Designing a minibinder against a DUF3243 protein

The target is a DUF3243 domain-containing protein from Bacilli.

Target sequence: MGLLQNWEQWTSFLGKQVSDAKESGMPNKMIEKAAVQIGEYLAKNVDPQNEQERVLSDLWSVAEKDEKQAIASCIMKLVQNKPQH

Starting binder sequence: HERRRIRRYAAKFKFLITIISRSLAAKYKNPKTVARIITAQSTAERRFDRIVAEAEEEEEEDEEEVLEEFLEVLEEFLEELEEIEEEAEEEEEN

Predicted complex (target, then binder):
């Protein structure tokens, strides 16, 4: 998937999706749950395309359920706080 | 007001489903595999629409419960894609 090859393109895309969901009124808790479901799919079925995704994949592979939720929460914060100029 | 939010939530989930389906379908040359991915997308979209319709029939609907139903549809969709990919990889090896 070409979208996953570039970390900055991928995180920019995720930032837009999280922002759009929040503007629609979706609670952060629900956005986070969706992120965990998508993260599980990606970890099982999509090889990392860059070093950043490789680190995340490795962390995910050893994480317990609550730790996966924490990783997803951190990712959501990361993609929303990126400066885009 | 709440009914408008529920429709917007469903539209967001449908958009996500569409992006995931299109990205995955681009991986495969086999038309049967691509068709199965598109069918999974359509099935999930119908489930989202059913949840919206049921929520709109209620005078008061708990948005959290509706969102949990949307999350269940997403989870089942992703599981179906995983199955499609496993079977497609087996067919390509044979």
């Amino acid at each position: 998937m070409g979208l996953l090859q570039n970390w900055e393109q991928w995180t920019s895309f995720l930032g837009k999706q999280v922002s759009d969901a929040k503007e629609s009124g979706m609670p952060n808790k629900m956005i986070e749950k969706a992120a965990v479901q998508i993260g599980e799919y990606l970890a099982k079925n999509v090889d990392p395309q860059n070093e950043q995704e490789r680190v995340l994949s490795d962390l995910w592979s050893v994480a317990e359920k609550d730790e996966k939720q924490a990783i997803a929460s951190c990712i959501m914060k990361l993609v929303q706080n990126k400066p885009q100029h | 007001h709440e009914r408008r939010r529920i429709r917007r939530y469903a539209a967001k989930f449908k958009f996500l489903i569409t992006i995931i389906s299109r990205s995955l379908a681009a991986k495969y040359k086999n038309p049967k595999t691509v068709a199965r991915i598109i069918t999974a997308q359509s099935t999930a979209e119908r489930r989202f629409d059913r949840i919206v319709a049921e929520a709109e029939e209620e005078e008061e609907e708990d948005e959290e419960e509706v969102l949990e139903e949307f999350l269940e549809v997403l989870e089942e969709f992703l599981e179906e894609l995983e199955e499609i990919e496993e079977e497609a990889e087996e067919e390509e090896e044979n």

Every structure and outcome here comes from a model's prediction, not from an experiment.

Does predicted binding go up, go down or stay flat when the binder changes E to I at position 68, L to I at 71, L to F at 78 and E to A at 85? Down, so the starting design remains the baseline. I68 still touches target M30 but cannot form the salt bridge to K33. I71 loses target A34 and a backbone hydrogen bond with Q37, and A85 gives up the hydrogen bond to Y41. F78 keeps the leucine's partners. The lost polar links plausibly outweigh a few new contacts along the binder's first helix.

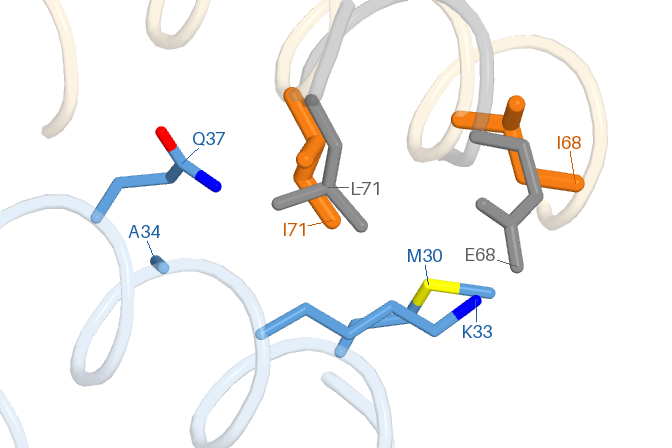
L to I at 71 and E to I at 68 beside target M30, K33, A34 and Q37, with old side chains gray, new ones orange and target residues blue. These views use one predicted model apiece and draw its polar contacts as dashes; a bond that most other predictions lack is treated as absent in the text.

Is the modelled complex favoured or disfavoured by Y to K at position 9, K to S at 12 and L to M at 71? Strongly disfavoured, and the binder finds no reliable placement. In the baseline, Y9 lies against target S24, G25 and M26 and hydrogen-bonds to the G25 backbone, while K12 bonds to target Q17. Lysine has no flat ring to cover that turn, which may matter, though the three mutations cannot be separated.

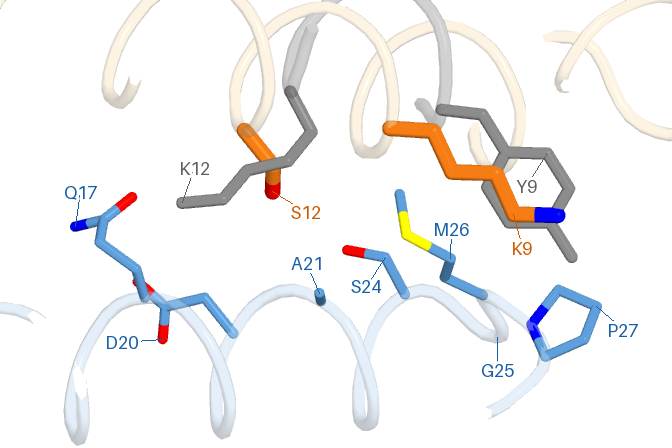
Y to K at 9 and K to S at 12 near target Q17, S24, G25 and M26.

Would a variant with K to R at position 12, L to Y at 24 and E to I at 64 be expected to lose grip on the target? Yes, its predicted grip loosens. R12 trades a hydrogen bond with target Q17 for a salt bridge with D20, and Y24 only grazes target Y41, as the leucine did. I64 loses the salt bridge to target K29 and most of its contact with M30, a likely cost.

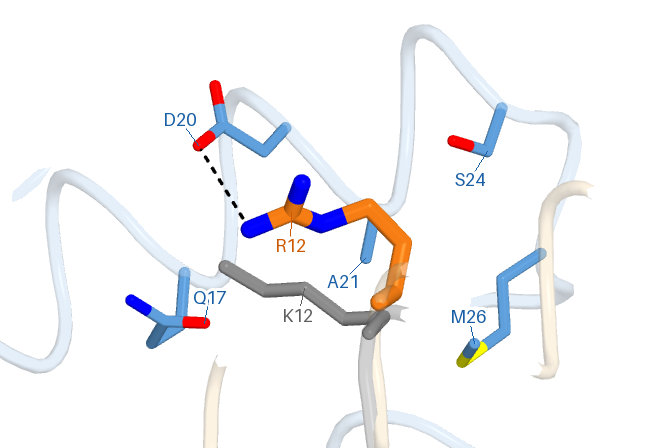
K to R at 12 near target Q17, D20 and A21.

Up, down or flat: where does computed binding go after R to Y at position 8, K to R at 27 and L to V at 67? Far down, with no dependable docking. Binder R8 had hydrogen-bonded to the backbone of target S24, and K27 was hardly engaged. L67 had nestled against target M26, P27 and M30, a nonpolar patch that the shorter valine may struggle to reach.

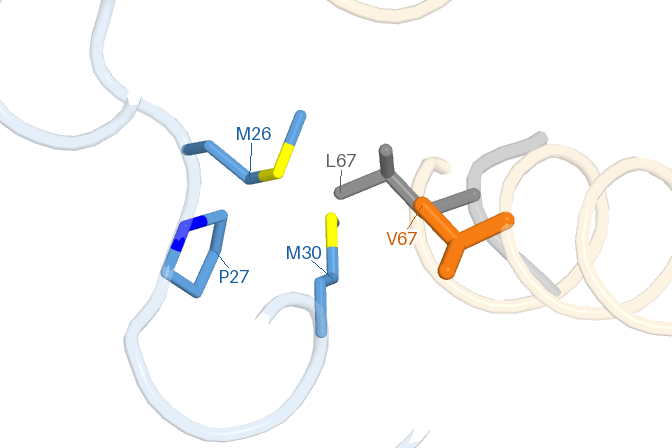
L to V at 67 beside target M26, P27 and M30.

Do R to H at position 8, Y to D at 9 and E to F at 82 favour or disfavour the predicted complex? They disfavour it heavily, leaving its arrangement uncertain. The mutations replace both binder residues that bond to the backbone at target S24 and G25, as well as the glutamate resting on target N45. A small, charged aspartate seems a poor substitute for a ring lying against target M26.

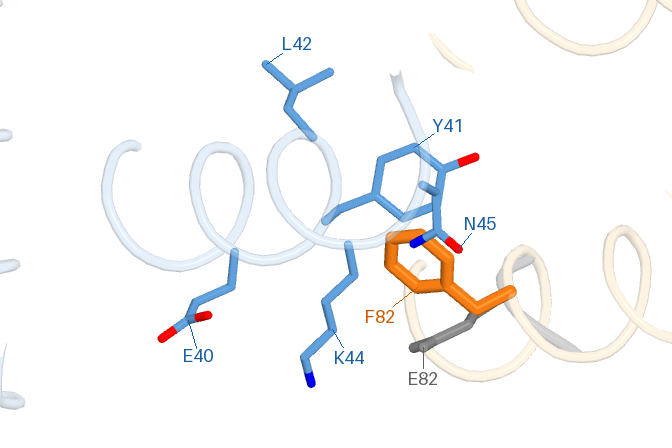
E to F at 82 near target Y41, K44 and N45, with the variant overlaid on the earlier design's pose.

With Y to H at position 9, L to F at 71 and E to D at 82, would the binder's modelled grip loosen? Yes, greatly, and no convincing complex emerges. Histidine keeps a ring at 9, but a smaller, more polar one. Binder L71 had fitted closely against target K33 and A34, where a rigid phenyl ring could be too bulky, and aspartate shortens the reach toward target N45. Any of these could contribute.

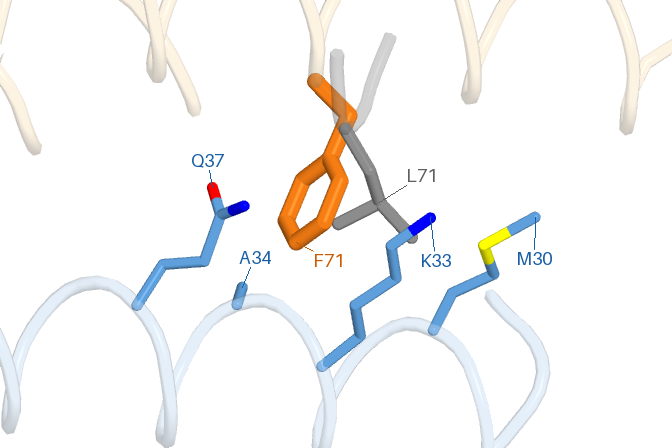
L to F at 71 beside target M30, K33, A34 and Q37.

Does predicted binding rise, fall or hold after I to A at position 19, L to Q at 24, E to G at 82 and E to R at 86? It rises, and this variant becomes the baseline. A19 still touches target F13, and the amide of Q24 adds a hydrogen bond to target Y41. G82 gives up most contact with target N45, and R86 has no lasting partner. Elsewhere, binder L16 meets target F13, I20 meets W10, and S23 bonds to the L4 backbone. The first helix may be sitting more snugly, but no single mutation can claim the gain.

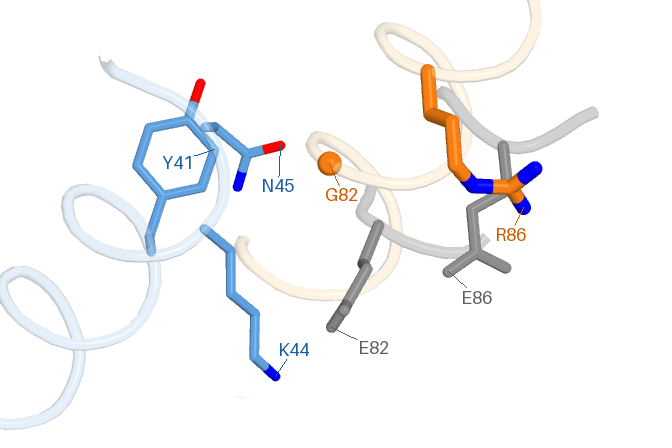
E to G at 82 and E to R at 86 near target Y41, K44 and N45.

Is complex formation predicted to be helped or hindered by K to E at position 12, F to Y at 13 and E to F at 75? Greatly hindered, with no trustworthy pose. Binder K12 now rests against target D20, so a glutamate would bring like charges together. Tyrosine adds a hydroxyl where binder F13 meets the nonpolar target M26, and phenylalanine puts a ring next to the polar target Q37. Each is a possible mismatch.

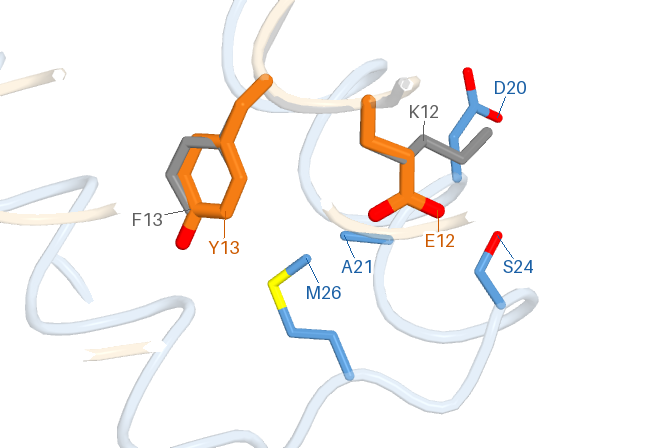
K to E at 12 and F to Y at 13 near target D20, A21, S24 and M26, with the variant overlaid on the earlier design's pose.

Would Q to F at position 24, L to H at 78 and E to M at 85 cost the binder its predicted grip? Yes, by a wide margin, and its position becomes unclear. All three original residues touch target Y41: Q24 and E85 through hydrogen bonds, and L78 through nonpolar contact that extends to Q37 and I38. Removing those bonds while placing a polar ring beside I38 probably leaves this region poorly matched.

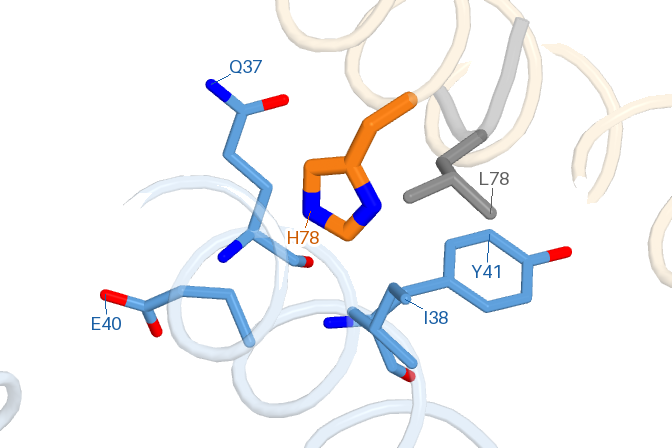
L to H at 78 beside target Q37, I38 and Y41.

Up, down or flat: what is the prediction for binding after K to I at position 12, E to Q at 75 and E to K at 89? Up, and all three mutations join the baseline. I12 rests against target A21 as well as D20, which suggests that a nonpolar surface can serve here without a positive charge. Q75 preserves the glutamate's contacts with target Q37. K89 reaches the backbone of target N45 with a hydrogen bond where E89 had no steady partner. Binder Y9 also regains target S24, and S23 shifts from target L4 to L3.

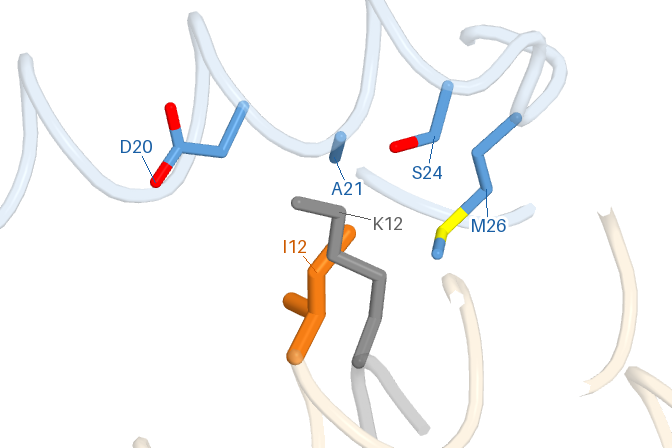
K to I at 12 near target D20, A21 and S24.

Is the computed complex favoured or disfavoured by L to I at position 16, Q to N at 75 and L to V at 78? Sharply disfavoured, with no settled binding mode. These mutations look conservative, but binder L16 had bridged target F13 and I38, Q75 had lain along Q37, and L78 had spanned Q37, I38 and Y41. Isoleucine branches closer to the backbone, and asparagine and valine are shorter than the residues they replace, so the fit around target I38 may suffer.

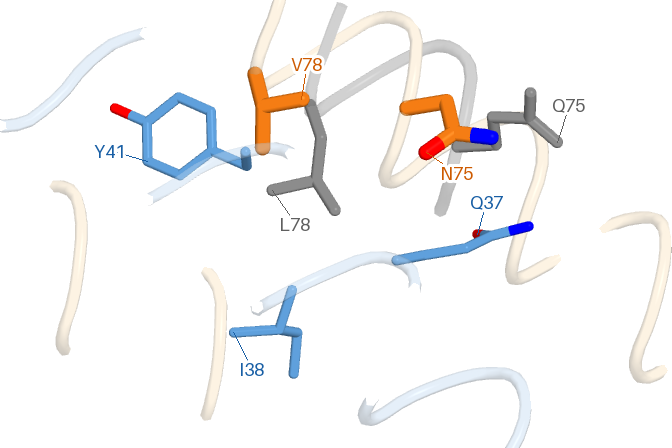
L to V at 78 and Q to N at 75 beside target Q37, I38 and Y41.

If the binder carried R to E at position 8, Q to E at 24 and G to F at 82, would its modelled hold slip? Yes, severely. E8 brushes target S24 much as the arginine did, E24 keeps the hydrogen bond to Y41, and F82 adds contact with K44 and N45. Binder R86 does lose a hydrogen bond to target N45, perhaps displaced by the new ring, but the contacts do not explain so large a fall.

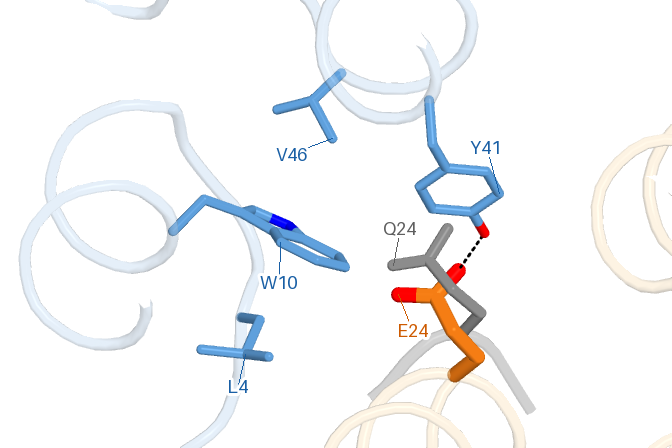
Q to E at 24 near target L4, W10, Y41 and V46.

Which way does expected binding move after R to S at position 8, L to F at 67 and L to M at 78? Steeply down, and the binder cannot be placed with confidence. R8 was only lightly touching target S24, whereas the leucines were well engaged, L67 with target M26, P27 and M30, and L78 with Q37, I38 and Y41. Both replacements are hydrophobic, so if they are responsible, shape matters as well as greasiness.

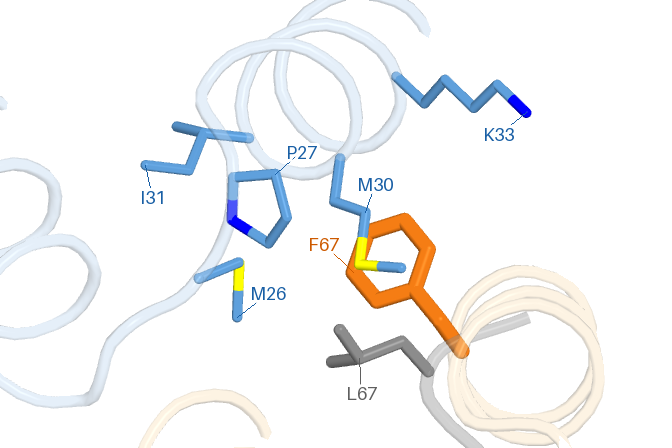
L to F at 67 beside target M26, P27 and M30.

Do R to Y at position 8, A to V at 19, E to D at 68 and Q to Y at 75 favour the predicted complex? No, they strongly disfavour it, and no clear pose remains. Aspartate keeps the charge of binder E68 but may be too short for its salt bridge to target K33, and tyrosine may crowd target Q37. Size alone at 19 is a weaker suspect, since the starting design held a larger isoleucine against target F13.

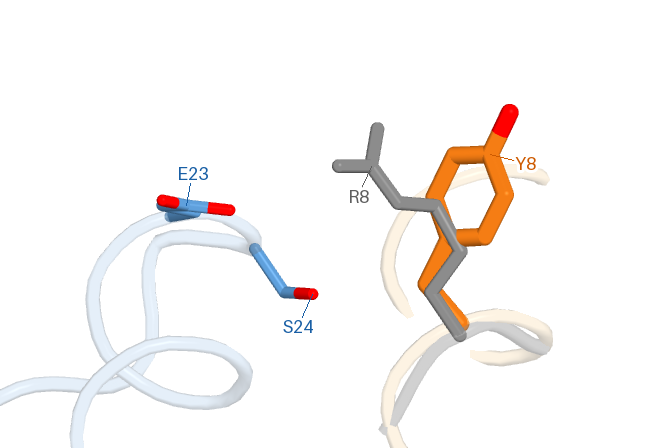
R to Y at 8 near target E23 and S24, with the variant overlaid on the earlier design's pose.

Would Y to W at position 9, K to E at 27 and E to A at 57 loosen the predicted grip? No, it tightens, and this becomes the baseline. W9 covers target S24, G25 and M26 as the tyrosine did, but hydrogen-bonds to the side chain and backbone of S24 instead of to G25. E27 only skims target G2 and Q5, and A57 makes no steady contact. Binder E85 gains packing against target Y41, while Q24 loses its bond there. The broad indole ring is the likeliest contributor, though it is not tested alone.

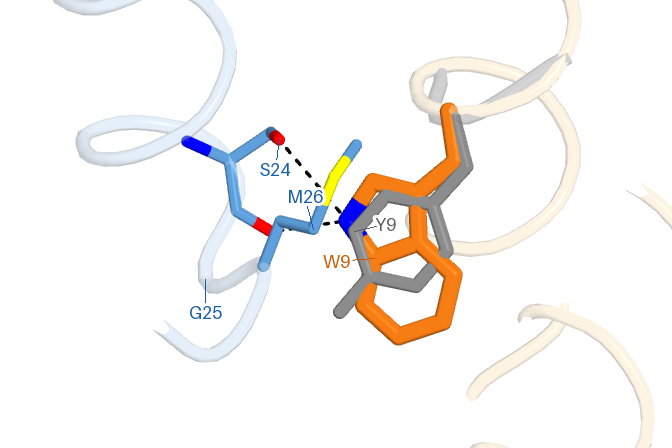
Y to W at 9 beside target S24, G25 and M26.

Up, down or flat: how does modelled binding respond to V to A at position 52, L to F at 74 and L to A at 81? Down. Position 52 has no steady target contact either way, and A81 still touches target Y41. F74 leaves target A34 for Q37 and I38, while binder L16 loses I38 and binder F13 loses target M26. The larger ring may be pushing its neighbours out of place.

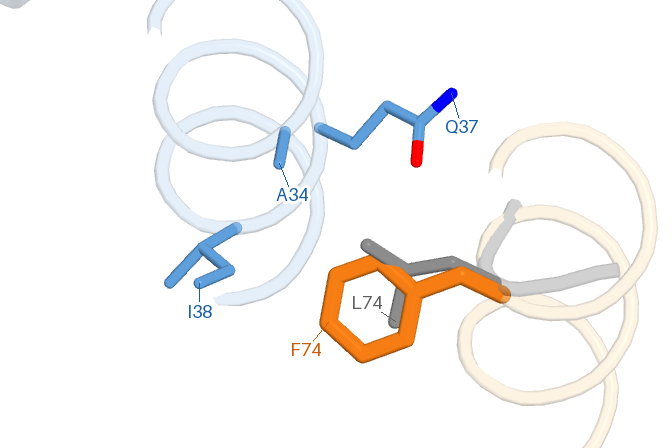
L to F at 74 beside target A34, Q37 and I38.

Is the predicted complex favoured or disfavoured by E to Y at position 64, L to T at 67 and L to N at 81? Disfavoured by a large margin. Y64 loses the salt bridge to target K29 and finds no steady replacement. T67 keeps target M30 but lets go of M26 and P27, and N81 scarcely reaches Y41. Binder K89 also loses its bond to target N45. Smaller, polar residues in place of the leucines appear to weaken both ends of the third helix's contact surface.

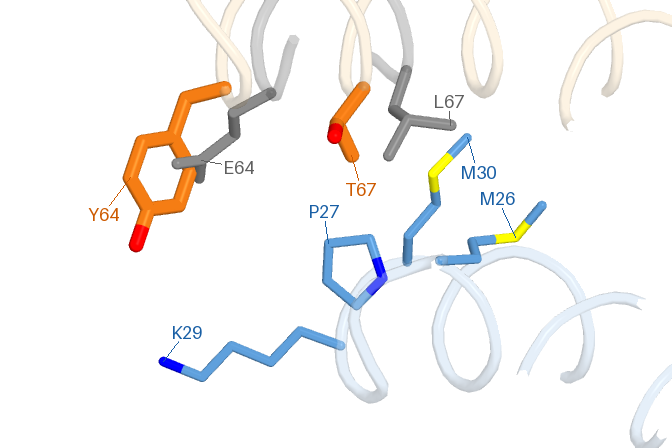
L to T at 67 and E to Y at 64 near target M26, P27, K29 and M30.

Would the computed grip weaken with W to Y at position 9, L to I at 16 and G to A at 82? Yes, considerably. Y9 still covers and hydrogen-bonds to the target's S24 to M26 turn, and A82 gains contact with Y41. I16, however, loses target F13 and only grazes I38. Binder L71 also slips off target M30, and R86 loses its bond to N45. Since tyrosine served in earlier baselines, the reshaped residue at 16 is a reasonable suspect.

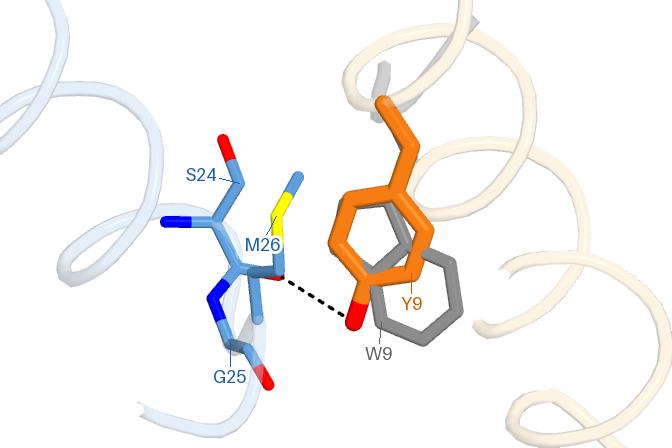
W to Y at 9 beside target S24, G25 and M26.

Is predicted binding up, down or flat after I to N at position 12, F to I at 15 and Q to L at 24? About flat, so the baseline stands. N12 swaps contact with target D20 and A21 for a hydrogen bond to S24, while binder W9 loses its bond to that serine's side chain. I15 withdraws from target F13 and largely from Q17, and binder K89 loses its bond to target N45. Binder L24, S23 and E27 pick up target M1 and G2, so gains and losses may cancel.

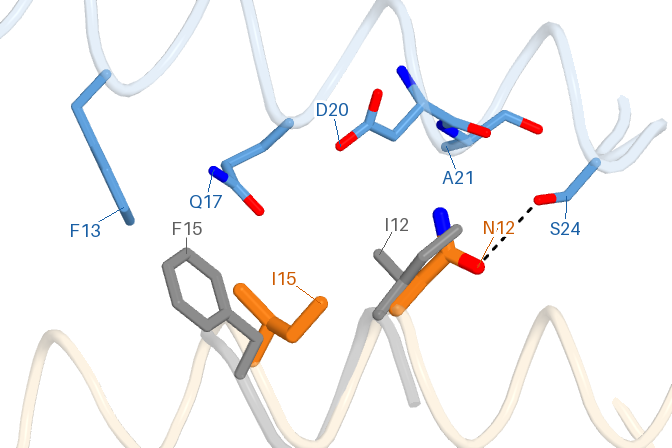
I to N at 12 and F to I at 15 near target F13, Q17, D20, A21 and S24.

The best design combines the mutations carried forward from rounds 7, 10 and 15. It is predicted to bind far better than the start, with a confidently modelled interface.

Final binder sequence: HERRRIRRWAAIFKFLITAISRSQAAEYKNPKTVARIITAQSTAERRFDRIVAEAEAEEEEDEEEVLEEFLEVLQEFLEELGEIEREAKEEEEN

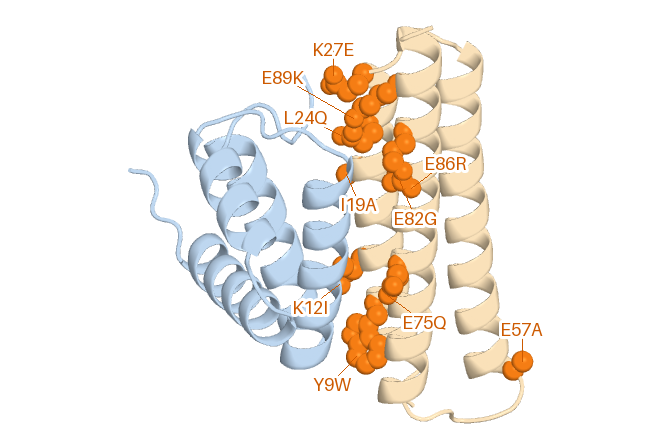
The whole final complex, with the target pale blue, the binder pale orange and side chains that differ from the start as orange spheres.

The predictions favour a binder that meets this target with two helices. On the first, they favour a large aromatic at position 9, with tryptophan covering the target's S24 to M26 turn. Binder F13 rests against target M26, while F15, L16 and A19 gather around target F13, with L16 also reaching I38. Isoleucine suits position 12, though that site and 24 appear to allow some variety. Every variant replacing binder R8 fares much worse, despite its modest contacts.

On the third helix, the predictions favour leucines at 67, 71, 74, 78 and 81, running along target M26, M30, A34, I38 and Y41. Polar residues border this stripe: glutamates at 64 and 68 pair with target K29 and K33, Q75 bonds to Q37, E85 to Y41, and R86 and K89 to N45, with glycine at 82 between the contacts.

The changes to avoid are those that shorten, enlarge or rebranch the interface leucines, remove the glutamates facing the target's lysines, put a small or charged residue at 9, or place a ring at 75 or 82. Because mutations always come in groups here, these preferences are inferences from recurring patterns.